Biochemist: A phenylalanine sits between two lysines on a loop of our target, the integron-associated effector binding protein from the Terrabacteria group.

The target sequence is: MEFKINPYIGAGRVLLGMTPNEVQEALGAYPKKKFRKFKDDDFETDSYEWCYVYYKEPGICEAIEFHAPSSVTFNEQNLLGRPYAEVRDILKQYDDTLQFEESGLTSIRFGFGLYAPFAGDEPSEPVEGVIVFEKGYYD

The starting minibinder, 66 residues long, is: SEELLRRMRAILDRLLSLVRNGEDAEVVLRDENGEVLYEVEVDEENRPDALRRFHHIYLRRVKRAQ

Backbone model:
């Protein structure tokens, strides 16, 4: 299934602000599993074949975290499964304000981040996740 | 708190080590009062997911603290 990032709106058919039922309808599937959050989190996370869906009060999607075997694109560029350094260098052309950390990067400008657990010491290893998030997600 | 973030970073490093080494373990995070905040039994099926999920939670708290 292909998910085209639309910054701060969603990816493919799954939109930020959707309820769990609306996400189920958009994906045409039930979640495979629900995760118990940290003790101080209010909402469970839904796990789908393609992604995790994170919710906030009053039960709406605040972020979507894609993993294999999904196809996630930004500006016609596939993000998952490519060498992190390759994707990083492409994204630098679109966003000169990228935030880098040991396990990936975050584009606040475009409302998504890359998860690459080996980014800090093995940047040729692949991007393993892409999180699309709402405005204010890190506020 | 700064102490909680330190403990979360230790868990993240532990999970990364488990992924790199292909190892299984029980991973537990406690708050400053000793209460369990997070617990997972890591095995071959969930090892990458355990790291990814915890990394997301950790990163969010770090960025919100800045």
């Amino acid at each position: 299934m292909e998910f085209k990032i639309n910054p701060y709106i969603g990816a493919g058919r799954v939109l930020l602000g959707m309820t769990p039922n609306e996400v189920q309808e958009a994906l045409g599937a039930y979640p495979k599993k629900k995760f118990r959050k940290f003790k101080d989190d209010d909402f469970e996370t839904d796990s789908y074949e393609w992604c995790y869906v994170y919710y906030k009060e009053p039960g709406i999607c605040e972020a979507i975290e894609f993993h294999a075997p999904s196809s996630v694109t930004f500006n016609e560029q596939n993000l998952l499964g490519r060498p992190y350094a390759e994707v990083r260098d492409i994204l630098k052309q679109y966003d000169d304000t990228l935030q880098f950390e040991e396990s990936g990067l975050t584009s606040i400008r475009f409302g998504f981040g890359l998860y690459a657990p080996f980014a800090g010491d093995e940047p040729s290893e692949p991007v393993e996740g892409v999180i699309v998030f709402e405005k204010g997600y890190y506020d | 708190s700064e102490e909680l973030l330190r403990r979360m970073r230790a868990i993240l490093d532990r999970l990364l080590s488990l992924v790199r080494n292909g190892e299984d373990a029980e991973v537990v995070l406690r708050d400053e009062n000793g209460e369990v905040l997070y617990e997972v039994e890591v095995d071959e099926e969930n090892r990458p997911d355990a790291l990814r999920r915890f990394h997301h939670i950790y990163l969010r708290r770090v960025k919100r603290a800045q």

How do they meet?

Structural biologist: That phenylalanine is the target's F38, and the binder surrounds it with M8, L29, Y38, F54, I57 and R61. The binder's second helix also lies across a surface rich in tyrosines and acidic residues. Every structure and binding outcome we discuss is computed, not measured. Each mutant edits the template, meaning the best binder so far.

Biochemist: What comes of M8K in the first helix, with R60I and R64K in the second?

Structural biologist: The mutant is predicted to bind far more weakly, with no reliable placement on the target. In the template, M8 touches target F38, R60 pairs with target E62, and R60 and R64 hydrogen-bond to the backbone of the target's tail. Isoleucine cannot make those polar contacts, though any of the edits could be responsible.

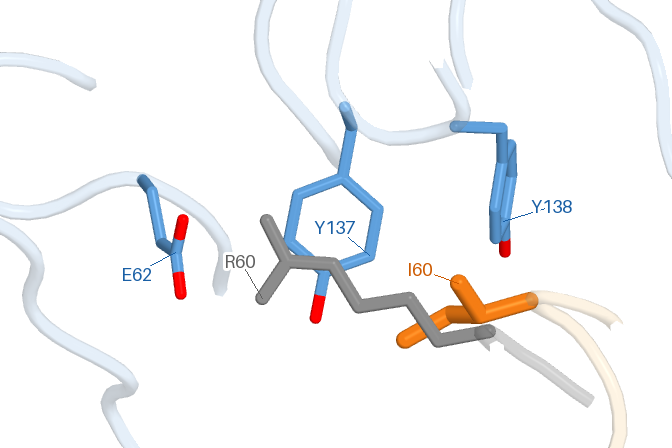
R60I overlaid on the template's pose near target E62, Y137 and Y138, with the old side chain gray, the new one orange and target residues blue. Throughout, dashed lines are the polar contacts of just the one model drawn; the discussion ignores those that don't recur across predictions.

Biochemist: And D49S, R52A and R64E, all in the second helix?

Structural biologist: Together they are predicted to be very harmful, and no convincing complex emerges. Binder D49 hydrogen-bonds to target Y52, while R52 lies against target Y52, E65, H67 and Y115. Alanine probably leaves that patch uncovered, and R64E would bring a negative charge beside target D139.

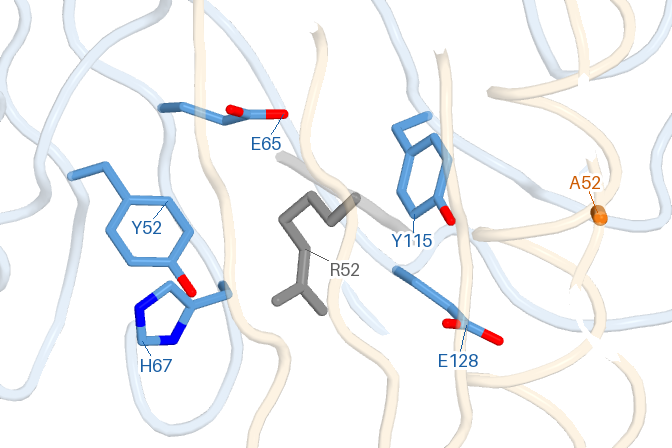
R52A overlaid on the template's pose, with target Y52, E65, H67 and Y115.

Biochemist: What about L51K and I57L in the same helix?

Structural biologist: This mutant is predicted to bind much more weakly, and its position is uncertain. Binder L51 only grazes target Y115 and P117, and I57L keeps a hydrophobic side chain where the template meets target F38. The contacts don't explain so large a loss.

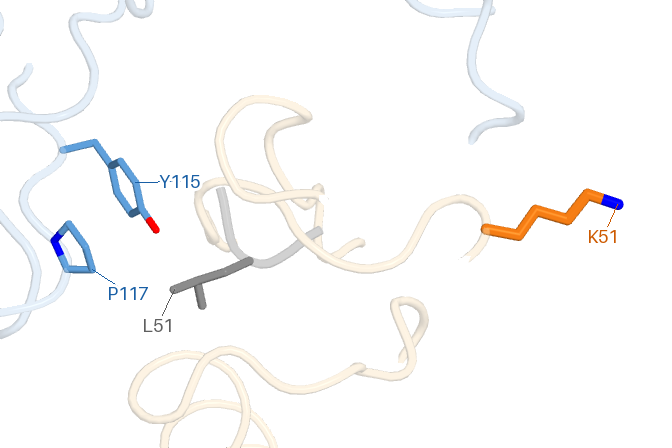
L51K superimposed on the template's pose beside target Y115 and P117.

Biochemist: Suppose neighbouring positions both become aromatic, with L51Y and R52F?

Structural biologist: The pair is predicted to be very harmful, leaving no trustworthy pose. Rigid rings may fit poorly around target Y115, where the binder's flexible R52 rests and L51 brushes past. I can't separate their effects.

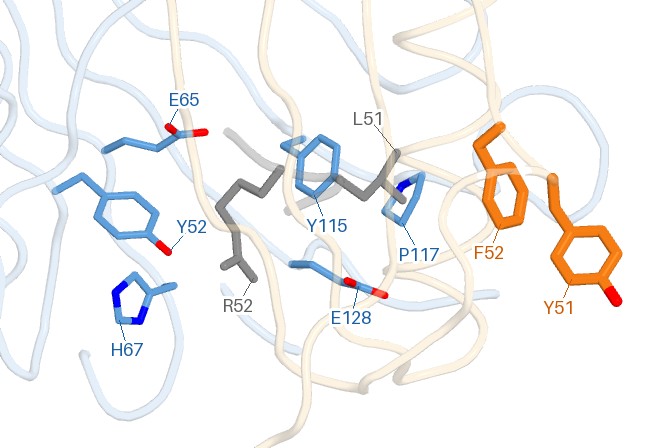
R52F and L51Y on the template's pose, among target Y52, E65, H67, Y115 and P117.

Biochemist: How about L29I and L37I in the strands, plus R52K?

Structural biologist: Conservative as they look, the mutant is predicted to bind far more weakly and has no dependable pose. Binder L29 touches target F38, and L37 shares a backbone hydrogen bond with target K39. Isoleucine branches nearer the backbone, which might disturb that fit, while lysine lacks the flat end that arginine offers the target's aromatic rings.

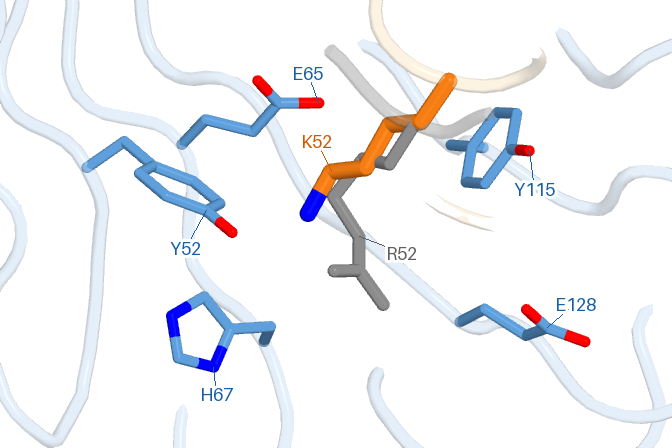
R52K with target Y52, E65, H67 and Y115.

Biochemist: What do E35R in a loop and R60Y and R61P in the second helix do?

Structural biologist: They are predicted to be very harmful, with no credible docking. Binder E35 hardly reaches target K39, but R60 and R61 form salt bridges to target E62 and D40, respectively. Neither replacement has that charge, and proline may also distort the helix beside target F38.

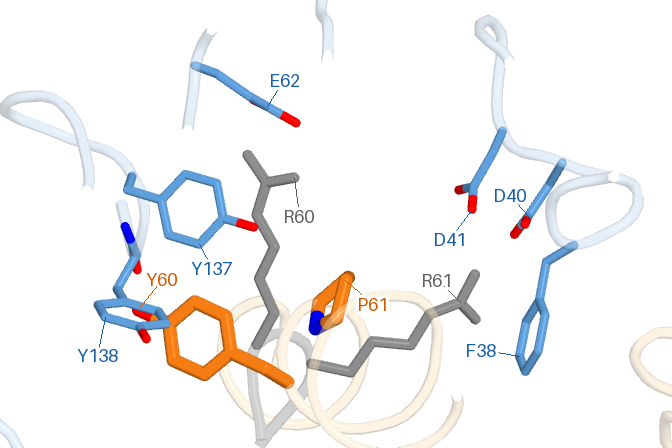
R60Y and R61P overlaid on the template's pose near target F38, D40, E62 and Y137.

Biochemist: And L29I combined with V36E and K63V?

Structural biologist: That combination is predicted to bind much more weakly, and its new contacts can't be read reliably. In the template, L29 meets target F38 and loop residue V36 skims target K39. Helical K63 hydrogen-bonds to target Q99 and lies against T106 and Y138, a reach that valine probably cannot match.

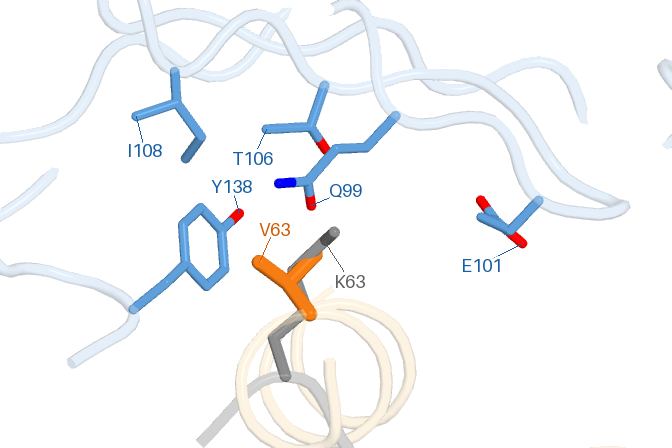
K63V with target Q99, T106 and Y138.

Biochemist: What happens with E35H, F54S and R64H?

Structural biologist: The set is predicted to be very harmful, and the complex is left undefined. Binder E35 is peripheral, but F54 touches target F38 and R64 holds the target's tail at Y137 through D139. A small, polar serine may weaken the hydrophobic cluster, though nothing isolates that edit.

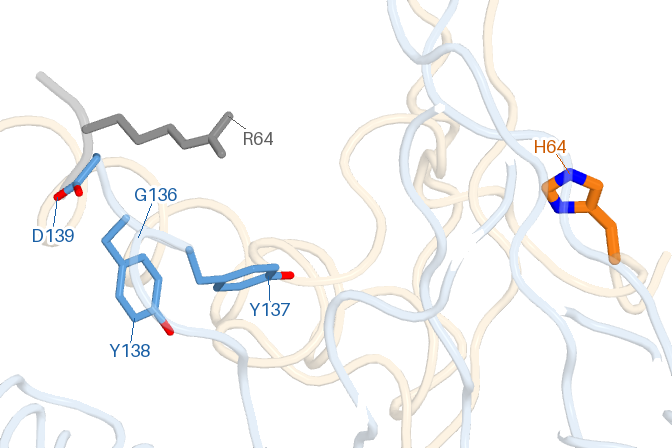
R64H placed on the template's pose by target Y137, Y138 and D139.

Biochemist: Take R20N in the first helix, with L51Y and R53Y.

Structural biologist: It is predicted to bind far more weakly, without a settled pose, so the starting design remains the template. Binder R20 rests on target F118 and pairs with D121, a salt bridge that asparagine cannot make. Binder R53 contacts target F35 and the R36 backbone, where a stiffer tyrosine may not fit.

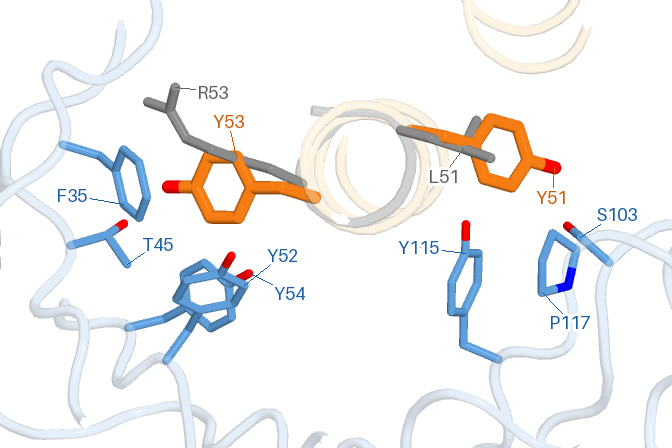
R53Y and L51Y overlaid on the template's pose, with target F35, Y52, Y115 and P117.

Biochemist: What about Y38G in the second strand and I57W in the second helix?

Structural biologist: This mutant is predicted to bind more tightly and becomes the template. Glycine gives up most of the contact that binder Y38 has with target F38, while W57 keeps touching that ring and adds a hydrogen bond to target D40. Binder M8 and L29 lose the ring, and H56 loses target I131. Perhaps removing one large side chain makes room for another.

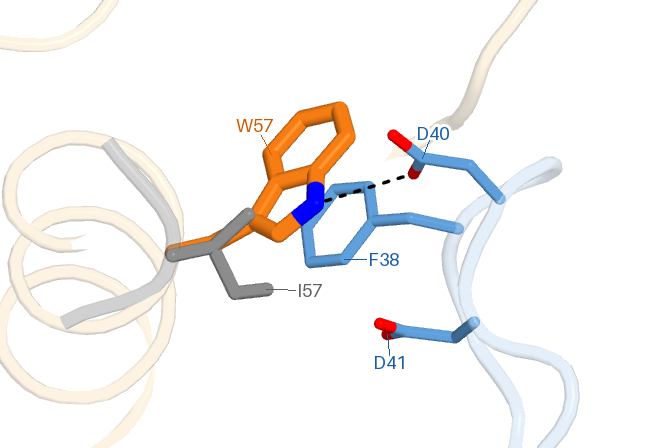
I57W beside target F38, D40 and D41.

Biochemist: On that template, what do the loop edit N33D and the helix edit R60Y give?

Structural biologist: They are predicted to be harmless but no gain, so the template stays. Binder position 33 has no lasting target contact either way. Y60 loses arginine's salt bridge to target E62 and hydrogen bond to Y137, yet still lies against target Y137 and Y138. That packing may suffice here.

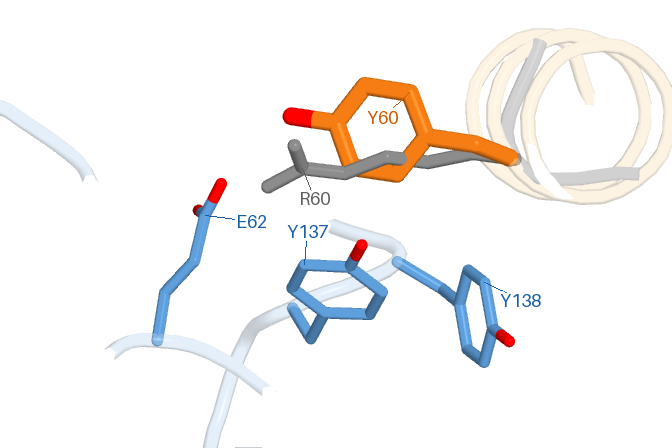
R60Y with target E62, Y137 and Y138.

Biochemist: And R53Q with R64K?

Structural biologist: Predicted binding is about the same, and neither edit is kept. Binder Q53 retains target F35, hydrogen-bonds to Y52 and removes a positive charge from beside target K37. Binder K64 still touches target Y138 and D139 but loses arginine's hydrogen bonds to the tail's backbone. Gains and losses may cancel.

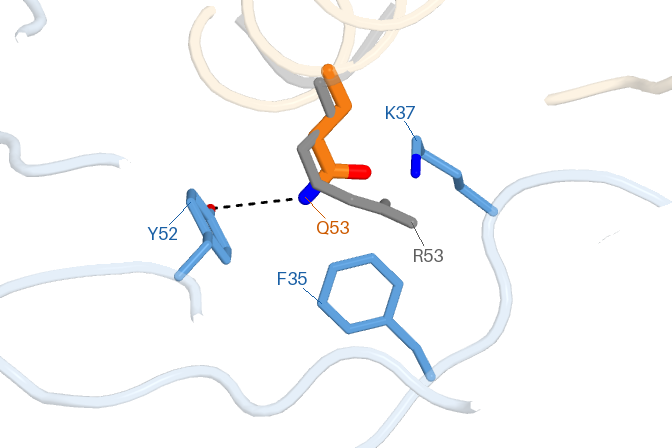
R53Q near target F35, K37 and Y52.

Biochemist: How does a mutant with L37V, D49E and F54M fare?

Structural biologist: The edits are predicted to be harmless overall, and the template stands. The longer E49 reaches a salt bridge with target K33 and a hydrogen bond with Y52. That possibly offsets the losses: V37 drops the backbone bond to target K39, and M54 lets go of target F38.

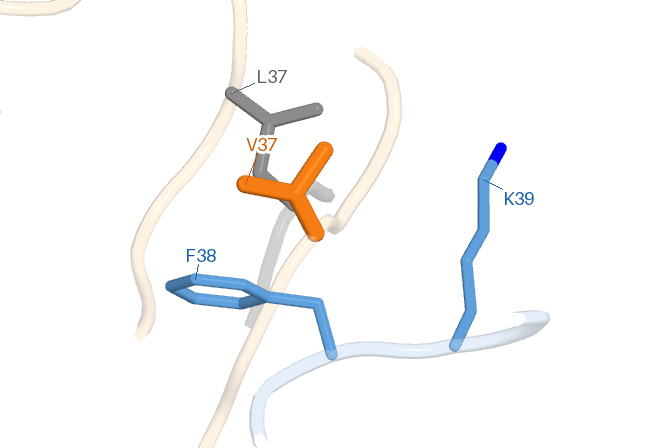
L37V beside target F38 and K39.

Biochemist: What of S17D, L51Y and R60E, across both helices?

Structural biologist: They are predicted to be very harmful, with no believable bound arrangement. Binder S17 has no regular partner and L51 only brushes the target. R60E would turn an attraction to target E62 into repulsion, a plausible cause, although L51Y also appears in other mutants that fare badly.

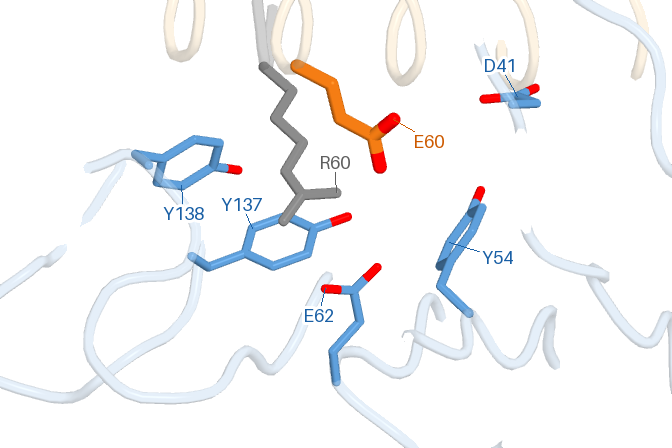
R60E superimposed on the template's pose near target E62, Y137 and Y138.

Biochemist: And H55Q with L59V, a helical turn apart?

Structural biologist: The mutant is predicted to bind more weakly and is set aside. Binder H55 lies against target S103 and Y115, whereas Q55 leaves S103 and hydrogen-bonds to Y115 and the P117 backbone. V59 still touches target E101, as leucine does. With hydrogen bonds gained, the contacts offer no clear explanation.

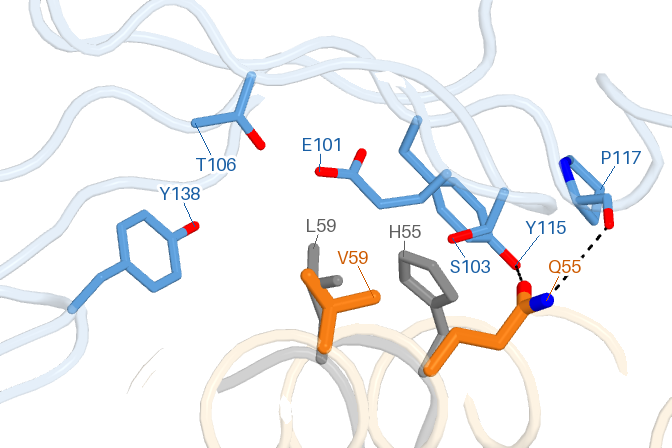
H55Q and L59V with target E101, S103, Y115 and P117.

Biochemist: What follows from L16R in the first helix, with R52M and L59R?

Structural biologist: Together they are predicted to be helpful, and all enter the template. Binder R16 keeps leucine's contact with target F118, adding a salt bridge to E102 and a hydrogen bond to S103. R59 turns a simple contact with target E101 into a salt bridge and bonds to the L114 backbone. M52 covers target Y52, E65, H67 and Y115 as arginine does, suggesting that this patch needs a fitting shape more than a charge.

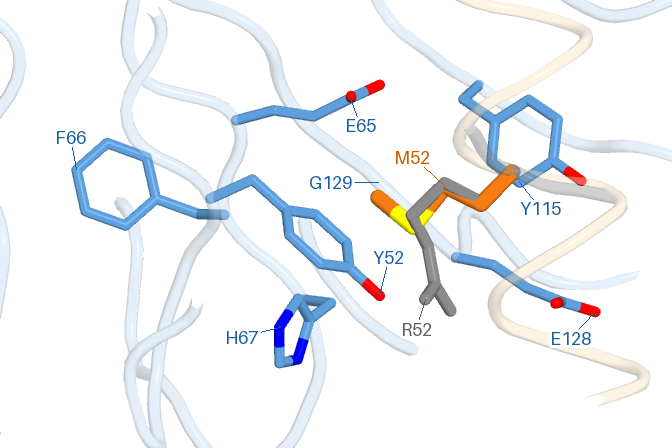
R52M among target Y52, E65, H67 and Y115.

Biochemist: From there, what about D49K, R59H and R64H?

Structural biologist: These are predicted to be harmful, so we keep the template. Binder K49 loses aspartate's hydrogen bond to target Y52. H59 hydrogen-bonds to target E101 but gives up the salt bridge and the L114 backbone, while H64 holds target D139 and loses Y138. Histidine may be too short and too weakly charged to replace arginine.

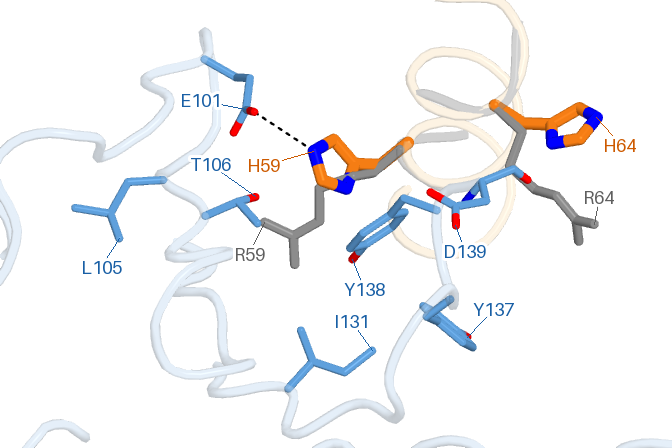
R59H and R64H near target E101, Y138 and D139.

Biochemist: And G38W, D49E and W57I?

Structural biologist: This mutant is predicted to bind more tightly and takes over as the template. Binder W38 reaches target F38, which glycine does not, and the restored I57 touches target K37 and F38, although binder F54 loses that ring. E49 trades contact with target Y52 for a salt bridge to K33. The strand may be a better home for tryptophan, but the credit belongs to the set.

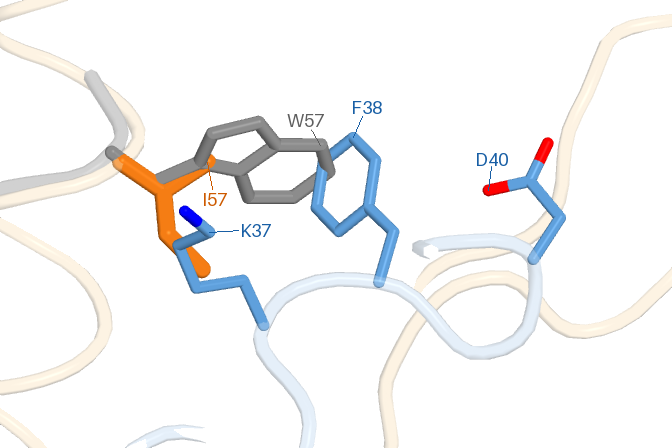
W57I beside target K37, F38 and D40.

Biochemist: What do E39L in the second strand and L51W do?

Structural biologist: The pair is predicted to be harmful and is not kept. Binder L39 loses glutamate's salt bridge to target K39. W51 lies against target S103, Y115 and P117, a surface leucine hardly reaches, but binder R16 loses its hydrogen bond to S103. The added packing apparently fails to repay those polar contacts.

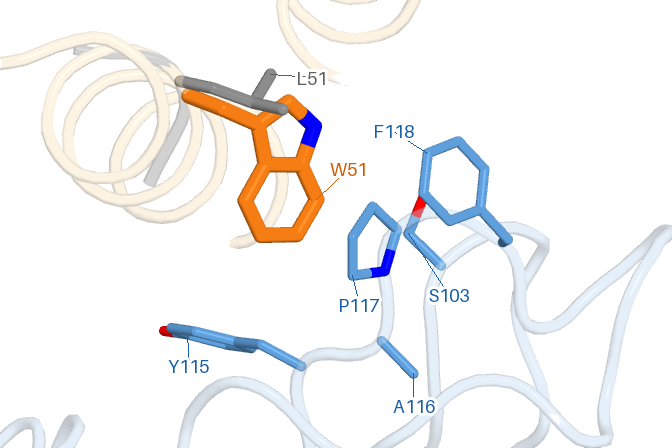
L51W with target S103, Y115 and P117.

Biochemist: Which design is best overall?

Structural biologist: The current template, which carries L16R, Y38W, D49E, R52M and L59R relative to the start. It is predicted to bind far more tightly than the starting design, with a confidently modelled interface.

Its sequence is: SEELLRRMRAILDRLRSLVRNGEDAEVVLRDENGEVLWEVEVDEENRPEALMRFHHIYRRRVKRAQ

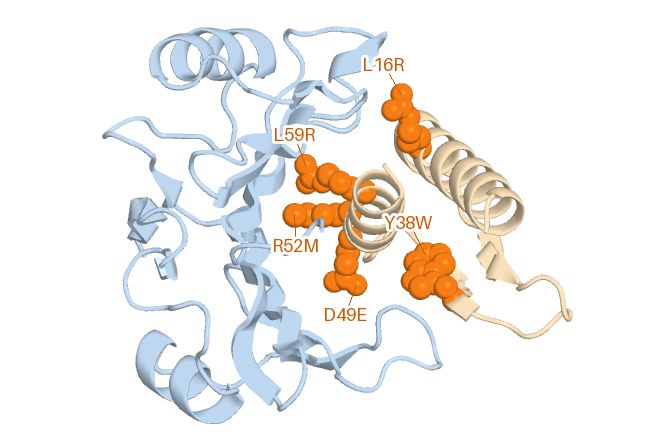
The whole final complex, with the target pale blue, the binder pale orange and side chains that differ from the start as orange spheres.

Biochemist: So what does this target want from a binder?

Structural biologist: The predictions favor a hydrophobic cradle for target F38, with tryptophan at binder position 38 alongside M8, L29, L37 and I57. They also favor a flexible methionine at binder position 52 against target Y52, H67 and Y115, with binder H55 and H56 meeting nearby tyrosines.

Around that packing, they favor matched charges. Binder R16 and R20 face the acidic patch of target E102 and D121, binder R59 and K63 pair with target E101, and binder E39 and E49 answer target K39 and K33. Binder R60 and R64 hold the target's tail, where tyrosine and lysine, respectively, can be tolerated.

They disfavor lysine or large rings at binder position 51, an acid at 60, proline in the second helix, and loss of the acid at 39. Since every mutant combines edits, each of these preferences remains an inference.